Fitting a nanobody to a peptidyl-prolyl isomerase

How does a protein grip a surface where greasy side chains lie among charged residues and exposed backbone? Covering hydrophobic groups releases ordered water, but a polar group that loses its water needs another partner. That is the problem posed by our target, a peptidyl-prolyl cis-trans isomerase from Myxococcia. The structures and binding outcomes here are all computed, not measured.

The target sequence: MKVESGKIVKLEYKLTKKNGELIESSSVKGPIEFVVGRGHFLPGLEAKLVGMEAGESKTFYLSPEEGFGAKDSGPTREMPKSDFPENTEFKVGARFSAKLPGGIEVYFEVIENKIDTVVVRLHHPLEGETITAEVTVLEVQEAN

The starting nanobody: EVQLVESGGGLVQAGGSLRLSCVASGIIIRLYPFAWYRQPPGNERDWVATIYNIFTGYADSVKGRFTVSRDNAKNTLYLQMNSLEPEDTATYYCWDVFGDIWGQGTLVTVSS

Predicted structure:
Amino acid sequence: MKVESGKIVKLEYKLTKKNGELIESSSVKGPIEFVVGRGHFLPGLEAKLVGMEAGESKTFYLSPEEGFGAKDSGPTREMPKSDFPENTEFKVGARFSAKLPGGIEVYFEVIENKIDTVVVRLHHPLEGETITAEVTVLEVQEAN
Amino acid sequence: EVQLVESGGGLVQAGGSLRLSCVASGIIIRLYPFAWYRQPPGNERDWVATIYNIFTGYADSVKGRFTVSRDNAKNTLYLQMNSLEPEDTATYYCWDVFGDIWGQGTLVTVSS
């Protein structure tokens, strides 16, 4: 059974930057299982998995667009100013970071300062990066 | 305007499974961080799971039992809950982290 859009795949993976720096690995987080073509994993990598079979290993090189996005391509979002520390200055171009529950860091830049809200652009820490993806397909199943 | 609607809650026996859904409108879920929280009866909201791009994080109490995922075509966030225990009984909420927007919640009751 080959990987196709709509099938369930169980995948071991290792994602690294061009310079070899580790991004994430299934050796730490365990294998990932998802329906292919639904954007659960990296969409550009999901497309490259098509045609692989259980037991198969490959290395893929992802352009920024296939990975975490081109530099400065992040979406914008309007946030309440009440969510920020007291006396925060919202100068256009100011950069902030926050840790989400679970230790996931997010970065953002002020692009518009409104009365009670601020519009920010999300900056993924890996935007603009070429990603090396080493994958092994463990299982391929029909989805129902 | 952004709206989040949770569904899929109900009564289940201990050891059972349930999948919660959070349908989003006014936002493209693949582009932003989202979280699942739960509020046990008479308690504060506790963090359950976070998803942002490929990165996920789980509270220790649910790690290995719960899986957060999404379906971008349906603009829907999921929480797959397996091996449910009575202490998982709570109202479950999805949360748009940056917009600080919560759904109205869906009740999960796990009986012994």

Residues are numbered sequentially along each chain, without an antibody numbering scheme. Every replacement is in the binder. Each trial is compared with the working design, the best so far, which changes only when a replacement is kept.

Trial 1 is G99->L in the binder's CDR3 loop, where glycine only grazes target R77, E78 and P80. Would this variant bind better or worse than the working design?

Prediction: better, and L99 is kept. Leucine lies against target R77, and contacts shift around CDR1 and CDR2. Arginine has a hydrocarbon stem beneath its charged tip, which probably offers leucine a surface to cover.

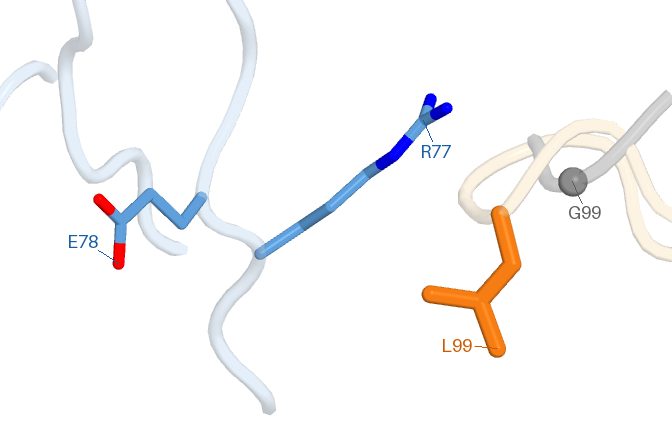
G99->L beside target R77 and E78, with the old side chain gray, the new one orange and target residues blue. Throughout, dashed lines are the polar contacts of just the one model drawn; some don't hold up in repeat predictions, and the text doesn't count them.

Trial 2 is F98->Y. This CDR3 phenylalanine nestles among target P75, T76, R77, F108, V120 and L122. Is an added hydroxyl a help, a hindrance or neither?

Prediction: a hindrance. Tyrosine makes hydrogen bonds to the backbone of target P75, V120 and L122, but loses nonpolar contact with T76 and V120. The new bonds may not repay the cost of stripping water from the hydroxyl.

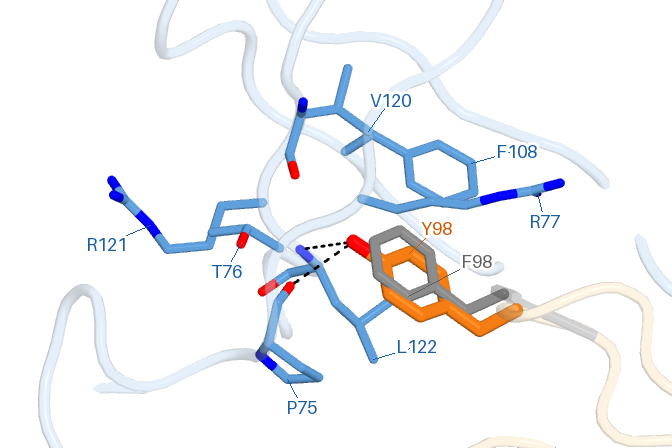
F98->Y among target P75, R77, F108, V120 and L122.

Trial 3 pairs R30->Q in CDR1 with I54->A in CDR2. The arginine rests on target P43, and the isoleucine on E24, F41, L42 and F68. Is the pair neutral for binding?

Prediction: no, it is detrimental. Q30 only brushes target P43, and A54 only brushes H40. Uncovering the hydrophobic patch under I54 is a plausible cause, though the two replacements cannot be separated.

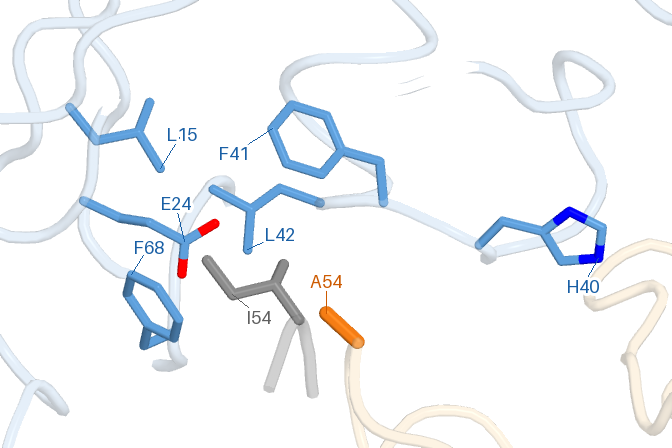
I54->A near target E24, H40, F41, L42 and F68.

Trial 4 is D100->S in CDR3, where the aspartate has only glancing contact with target R77. Does the binder become less sticky?

Prediction: yes, less sticky. Serine makes the same glancing contact, so the contacts do not explain the loss. Aspartate may supply a longer-range attraction to the positive arginine.

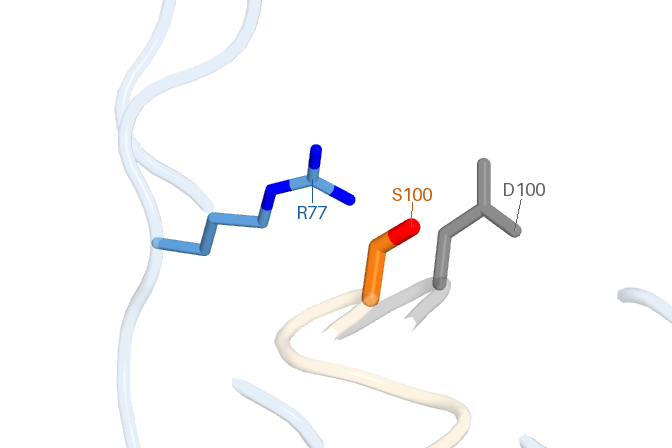
D100->S beside target R77.

Trial 5 is T56->R in CDR2, where the threonine skims target K29 and I104. How would you describe the impact on binding?

Prediction: negligible, most likely, so T56 stays. Arginine reaches target H40 and hydrogen-bonds to its backbone, while binder F55 loses target L126 and binder N72 stops resting on G39. Gains and losses may cancel.

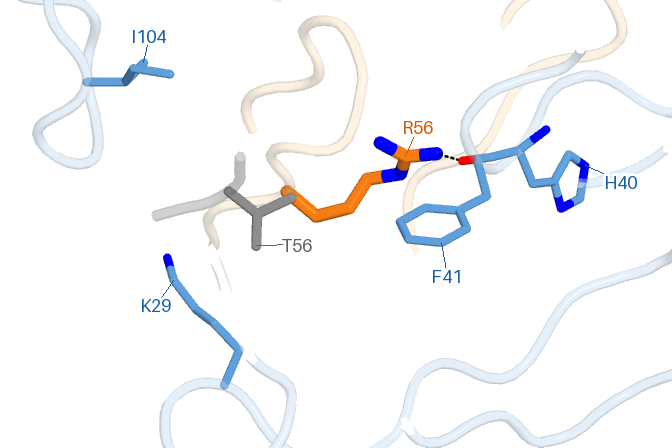
T56->R near target K29, H40 and I104.

Trial 6 combines P33->D in CDR1 with L99->Q. The proline touches target V106, and the leucine target R77. What affinity change would you expect?

Prediction: a large decrease. No reliable bound arrangement emerges, so there are no new contacts to inspect. Both replacements put polar groups where hydrocarbon meets the target, and removing proline also frees the backbone. Either could be responsible.

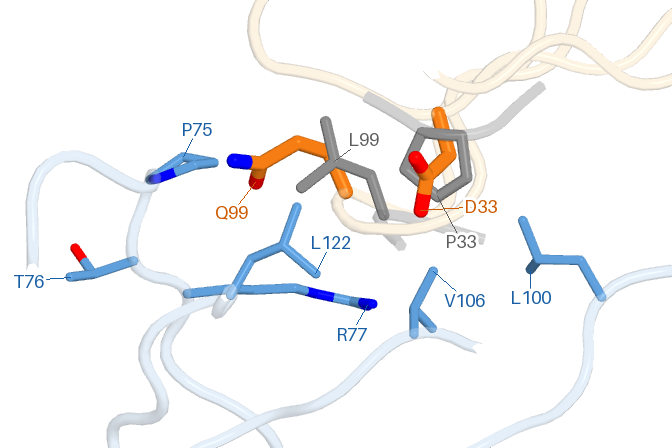
P33->D and L99->Q, with target R77, L100, V106 and L122.

Trial 7 is V97->I in CDR3, adding one carbon to a side chain that touches target L100. Would this bind better or worse than the working design?

Prediction: better, and I97 is kept. Isoleucine still meets target L100. Binder P33 trades target V106 for L100 and L122, and framework Y37 gains target P101, although binder N53 loses a hydrogen bond to H124. The extra carbon seems to settle a whole hydrophobic cluster.

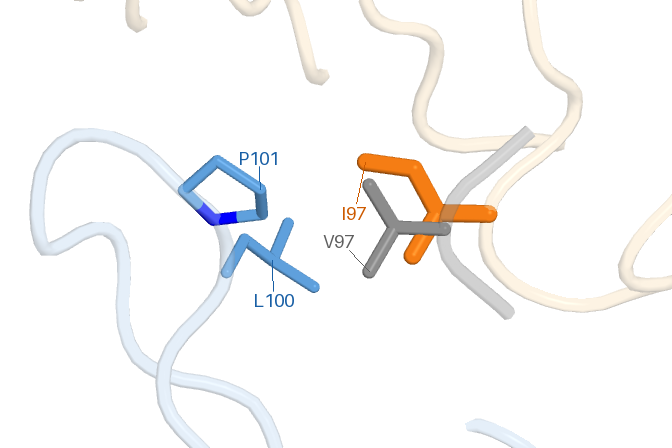
V97->I beside target L100 and P101.

Trial 8 is T50->M in CDR2. Threonine touches target L100 and I104 and hydrogen-bonds to the backbone of P101. What is your verdict: help, hindrance or neither?

Prediction: a hindrance. Methionine keeps both hydrophobic contacts but lacks the hydrogen bond. Binder P33 and Y52 also lose target L100, and binder Y37 loses P101. The small hydroxyl probably anchors this stretch of target, which a longer side chain may also crowd.

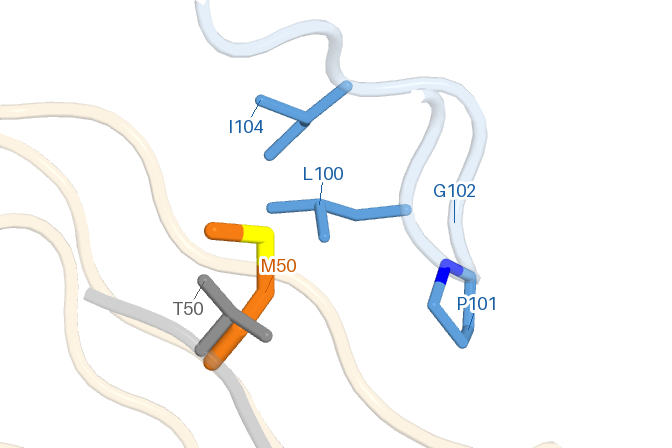
T50->M near target L100, P101 and I104.

Trial 9 is N53->G, removing a CDR2 side chain that leans on target F68. Is this a neutral change?

Prediction: yes, about neutral, and N53 stays. Glycine makes no lasting contact, and binder F55 also loses target F68. Apparently these two contacts contribute little.

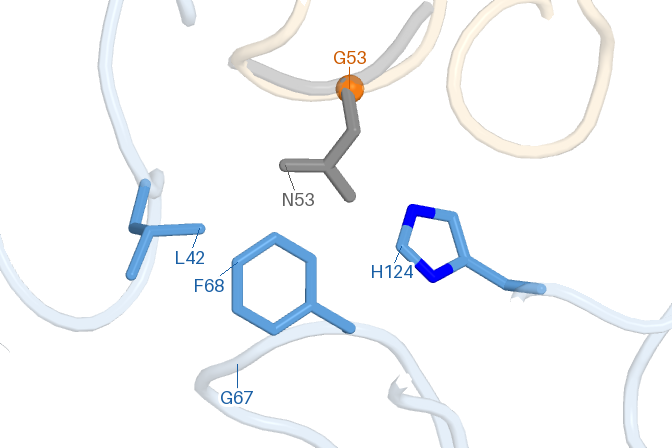
N53->G near target F68 and H124.

Trial 10 is L99->W. In the working design, leucine lies against target R77 and makes a backbone hydrogen bond to it. Does tryptophan make the binder less sticky?

Prediction: yes, much less sticky. The ring still meets target R77, but the hydrogen bond is gone, and binder P33, Y37 and Y52 lose target L122, P101 and L100, respectively. The bulky ring probably shifts how the binder sits.

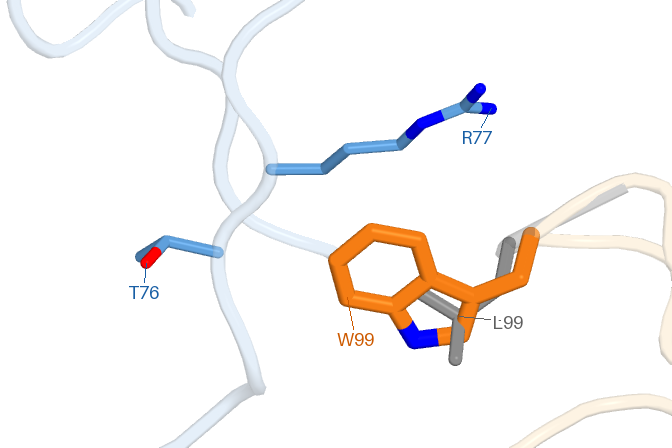
L99->W beside target T76 and R77.

Trial 11 is L99->Y, replacing that same leucine against target R77 with a single ring and a hydroxyl. What is the likely impact?

Prediction: negative. Tyrosine leaves target R77 to touch P75 and hydrogen-bond to the backbone of T76. Binder P33 and Y37 lose the contacts that arrived with I97. Both aromatics seem to fit this position less well than leucine.

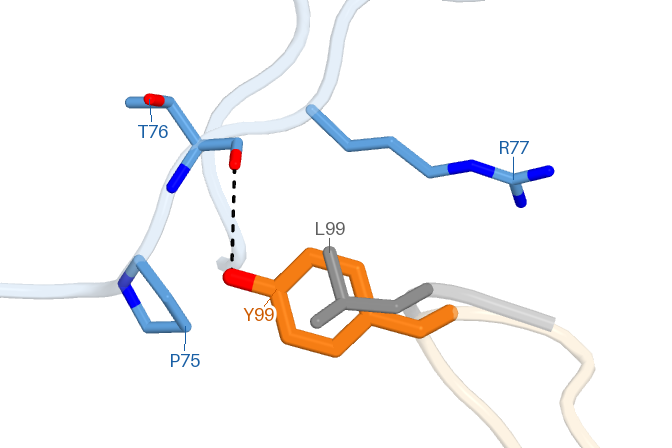
L99->Y near target P75, T76 and R77.

Trial 12 joins Y52->F and G57->E in CDR2. The tyrosine sits among target L100, V106, L122 and H124, while the glycine has no persistent partner. What is the expected affinity change?

Prediction: an increase, and both are kept. F52 holds the same four contacts, and E57 adds target G102 and I104. Shedding a hydroxyl may suit this largely hydrophobic spot, and glutamate's stem may cover more surface. Neither replacement can be credited alone.

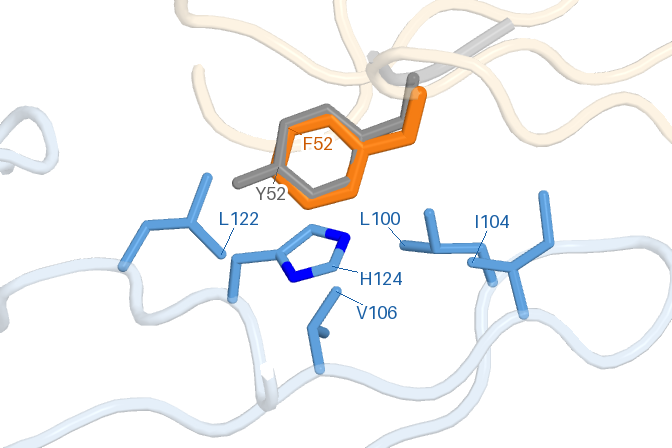
Y52->F among target L100, V106, L122 and H124.

Trial 13 is F55->L in CDR2, where the ring spans target I23, E24, F68, I104, H124 and L126. Would leucine bind better or worse?

Prediction: about the same, so F55 stays. Leucine retains only target I104 and H124. Perhaps those are the contacts that matter here, with the ring's wider reach adding little.

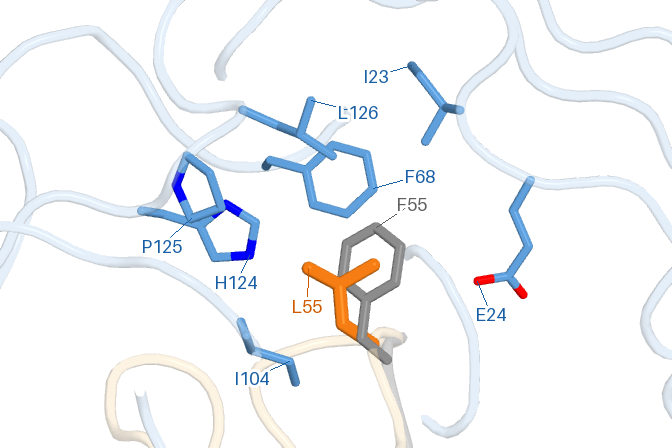
F55->L near target I23, E24, F68, I104, H124 and L126.

Trial 14 is Y32->V in CDR1, where tyrosine rests on target P75. Does valine help, hinder or do neither?

Prediction: it hinders. Valine still touches target P75, but binder L99 loses its backbone hydrogen bond to R77. The ring may help hold CDR3 in position, an indirect job that valine seems unable to do.

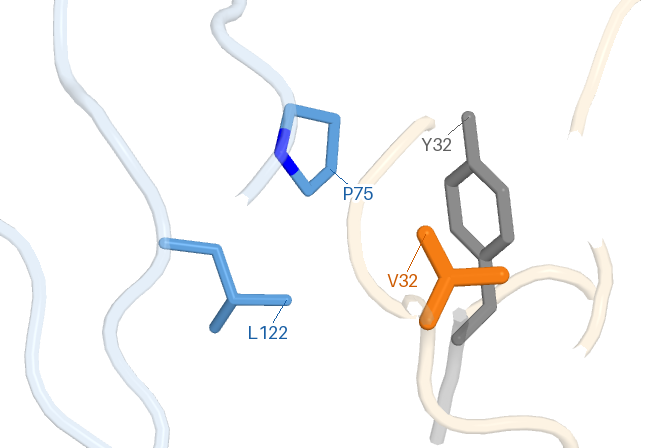
Y32->V near target P75 and L122.

Trial 15 combines L31->N in CDR1 with F98->Q. The leucine just reaches target P75 and L122, while the phenylalanine fills the pocket around target R77, F108 and V120. Is this pair neutral?

Prediction: no, it is strongly detrimental. N31 grazes target P75. Q98 hydrogen-bonds to the P75 backbone and touches P75 and L122, but gives up the rest of the pocket. Binder D100 gains a salt bridge to target R77, while binder L99 loses its hydrogen bond there. Losing the ring is the likelier cause, though it is not isolated.

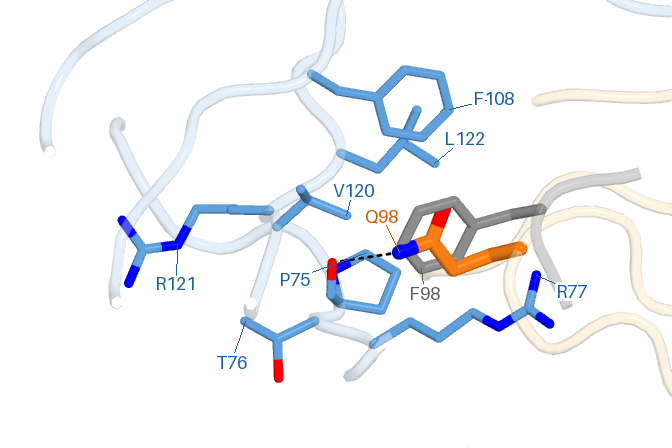
F98->Q among target P75, R77, F108, V120 and L122.

Trial 16 pairs F55->Y with L99->W. The phenylalanine covers a broad patch including target F68, I104 and H124, and the leucine holds target R77. Does the binder become less sticky?

Prediction: yes, by a wide margin. Y55 keeps only target I104, and W99 touches R77 without the backbone hydrogen bond. Tryptophan alone produces a large predicted loss in trial 10, so we learn little about Y55.

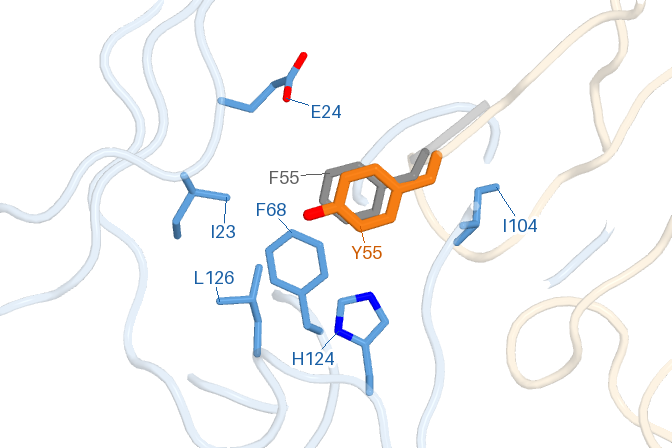
F55->Y near target F68, I104 and H124.

Trial 17 returns to F98->Y, now with I97, F52 and E57 present. Phenylalanine still contacts target P75, T76, R77, F108, V120 and L122. How would you describe the impact in this setting?

Prediction: negative again. Tyrosine hydrogen-bonds to the backbone of target P75, R77, V120 and L122, yet loses nonpolar contact with V120, and binder R70 loses a backbone bond to target H40. The pocket appears to prefer a plain ring, even when hydrogen-bond partners are available.

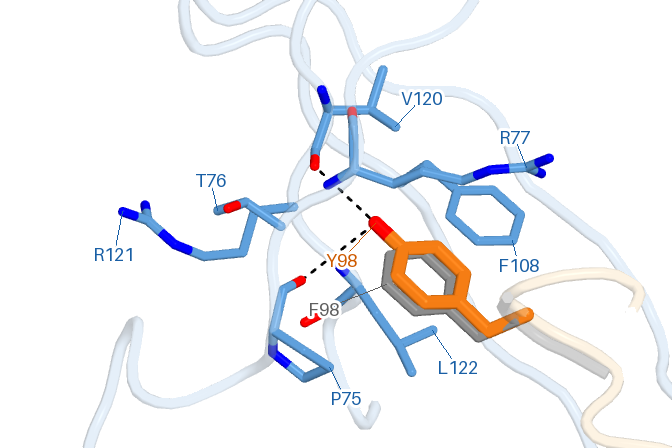
F98->Y with target P75, R77, F108, V120 and L122.

Trial 18 combines Y32->P with I54->Y. The tyrosine rests on target P75, and the isoleucine on target E24, F41, L42 and F68. What should we expect of the affinity?

Prediction: a large decrease. P32 has no stable contact, while Y54 keeps target F41, L42 and F68. Binder L99 and R70 lose hydrogen bonds to target R77 and G39, respectively. The L99 loss echoes trial 14, which suggests a role for Y32, but crowding by Y54 may contribute too.

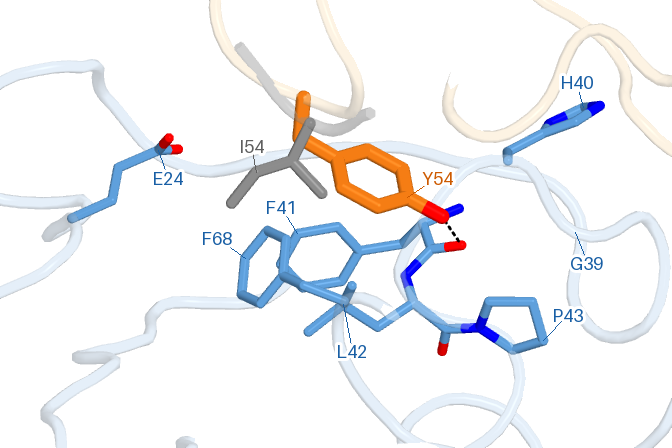
I54->Y near target E24, F41, L42 and F68.

The best design overall is therefore the one from trial 12, carrying G99->L, V97->I, Y52->F and G57->E. It is predicted to bind far better than the starting nanobody, with a confidently modelled interface.

Its sequence: EVQLVESGGGLVQAGGSLRLSCVASGIIIRLYPFAWYRQPPGNERDWVATIFNIFTEYADSVKGRFTVSRDNAKNTLYLQMNSLEPEDTATYYCWDIFLDIWGQGTLVTVSS

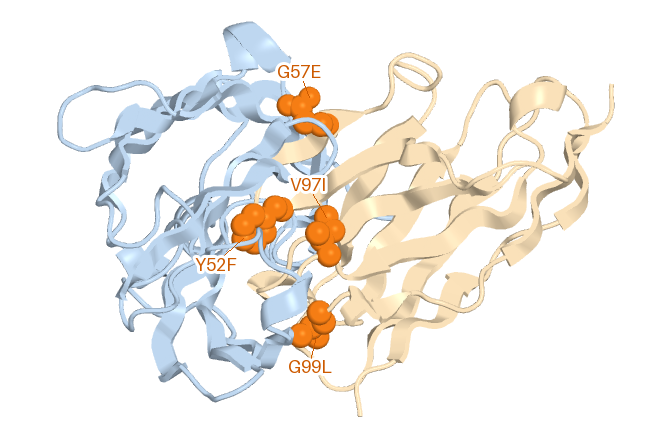
The final complex, with the target pale blue, the binder pale orange and the side chains that differ from the start as orange spheres.

So what does this target want? In the binder's CDR3, the predictions favor closely fitted hydrophobic side chains: isoleucine at 97 against target L100, phenylalanine at 98 in the pocket lined by target F108, V120 and L122, and leucine at 99 along target R77. Aspartate is favored over serine at 100, for reasons the contacts leave open.

In CDR1 and CDR2, they favor tyrosine at 32 on target P75, threonine at 50 bonded to the target P101 backbone, and F52 and E57 as a pair. Binder P33 and I54 cover hydrophobic patches and look worth keeping, although each is changed only alongside another residue. Positions 53, 55 and 56 tolerate the single replacements tried. Binder framework residues W47 and R70 to N72 also meet the target, including a salt bridge from D71 to target R38, but remain untested.

The predictions argue against polar groups at binder position 98, aromatic rings at 99, methionine at 50 and a smaller side chain at 32. Above all, they favor a snug hydrophobic fit that preserves the existing bonds to the target's backbone over extra bulk or extra hydrogen bonds.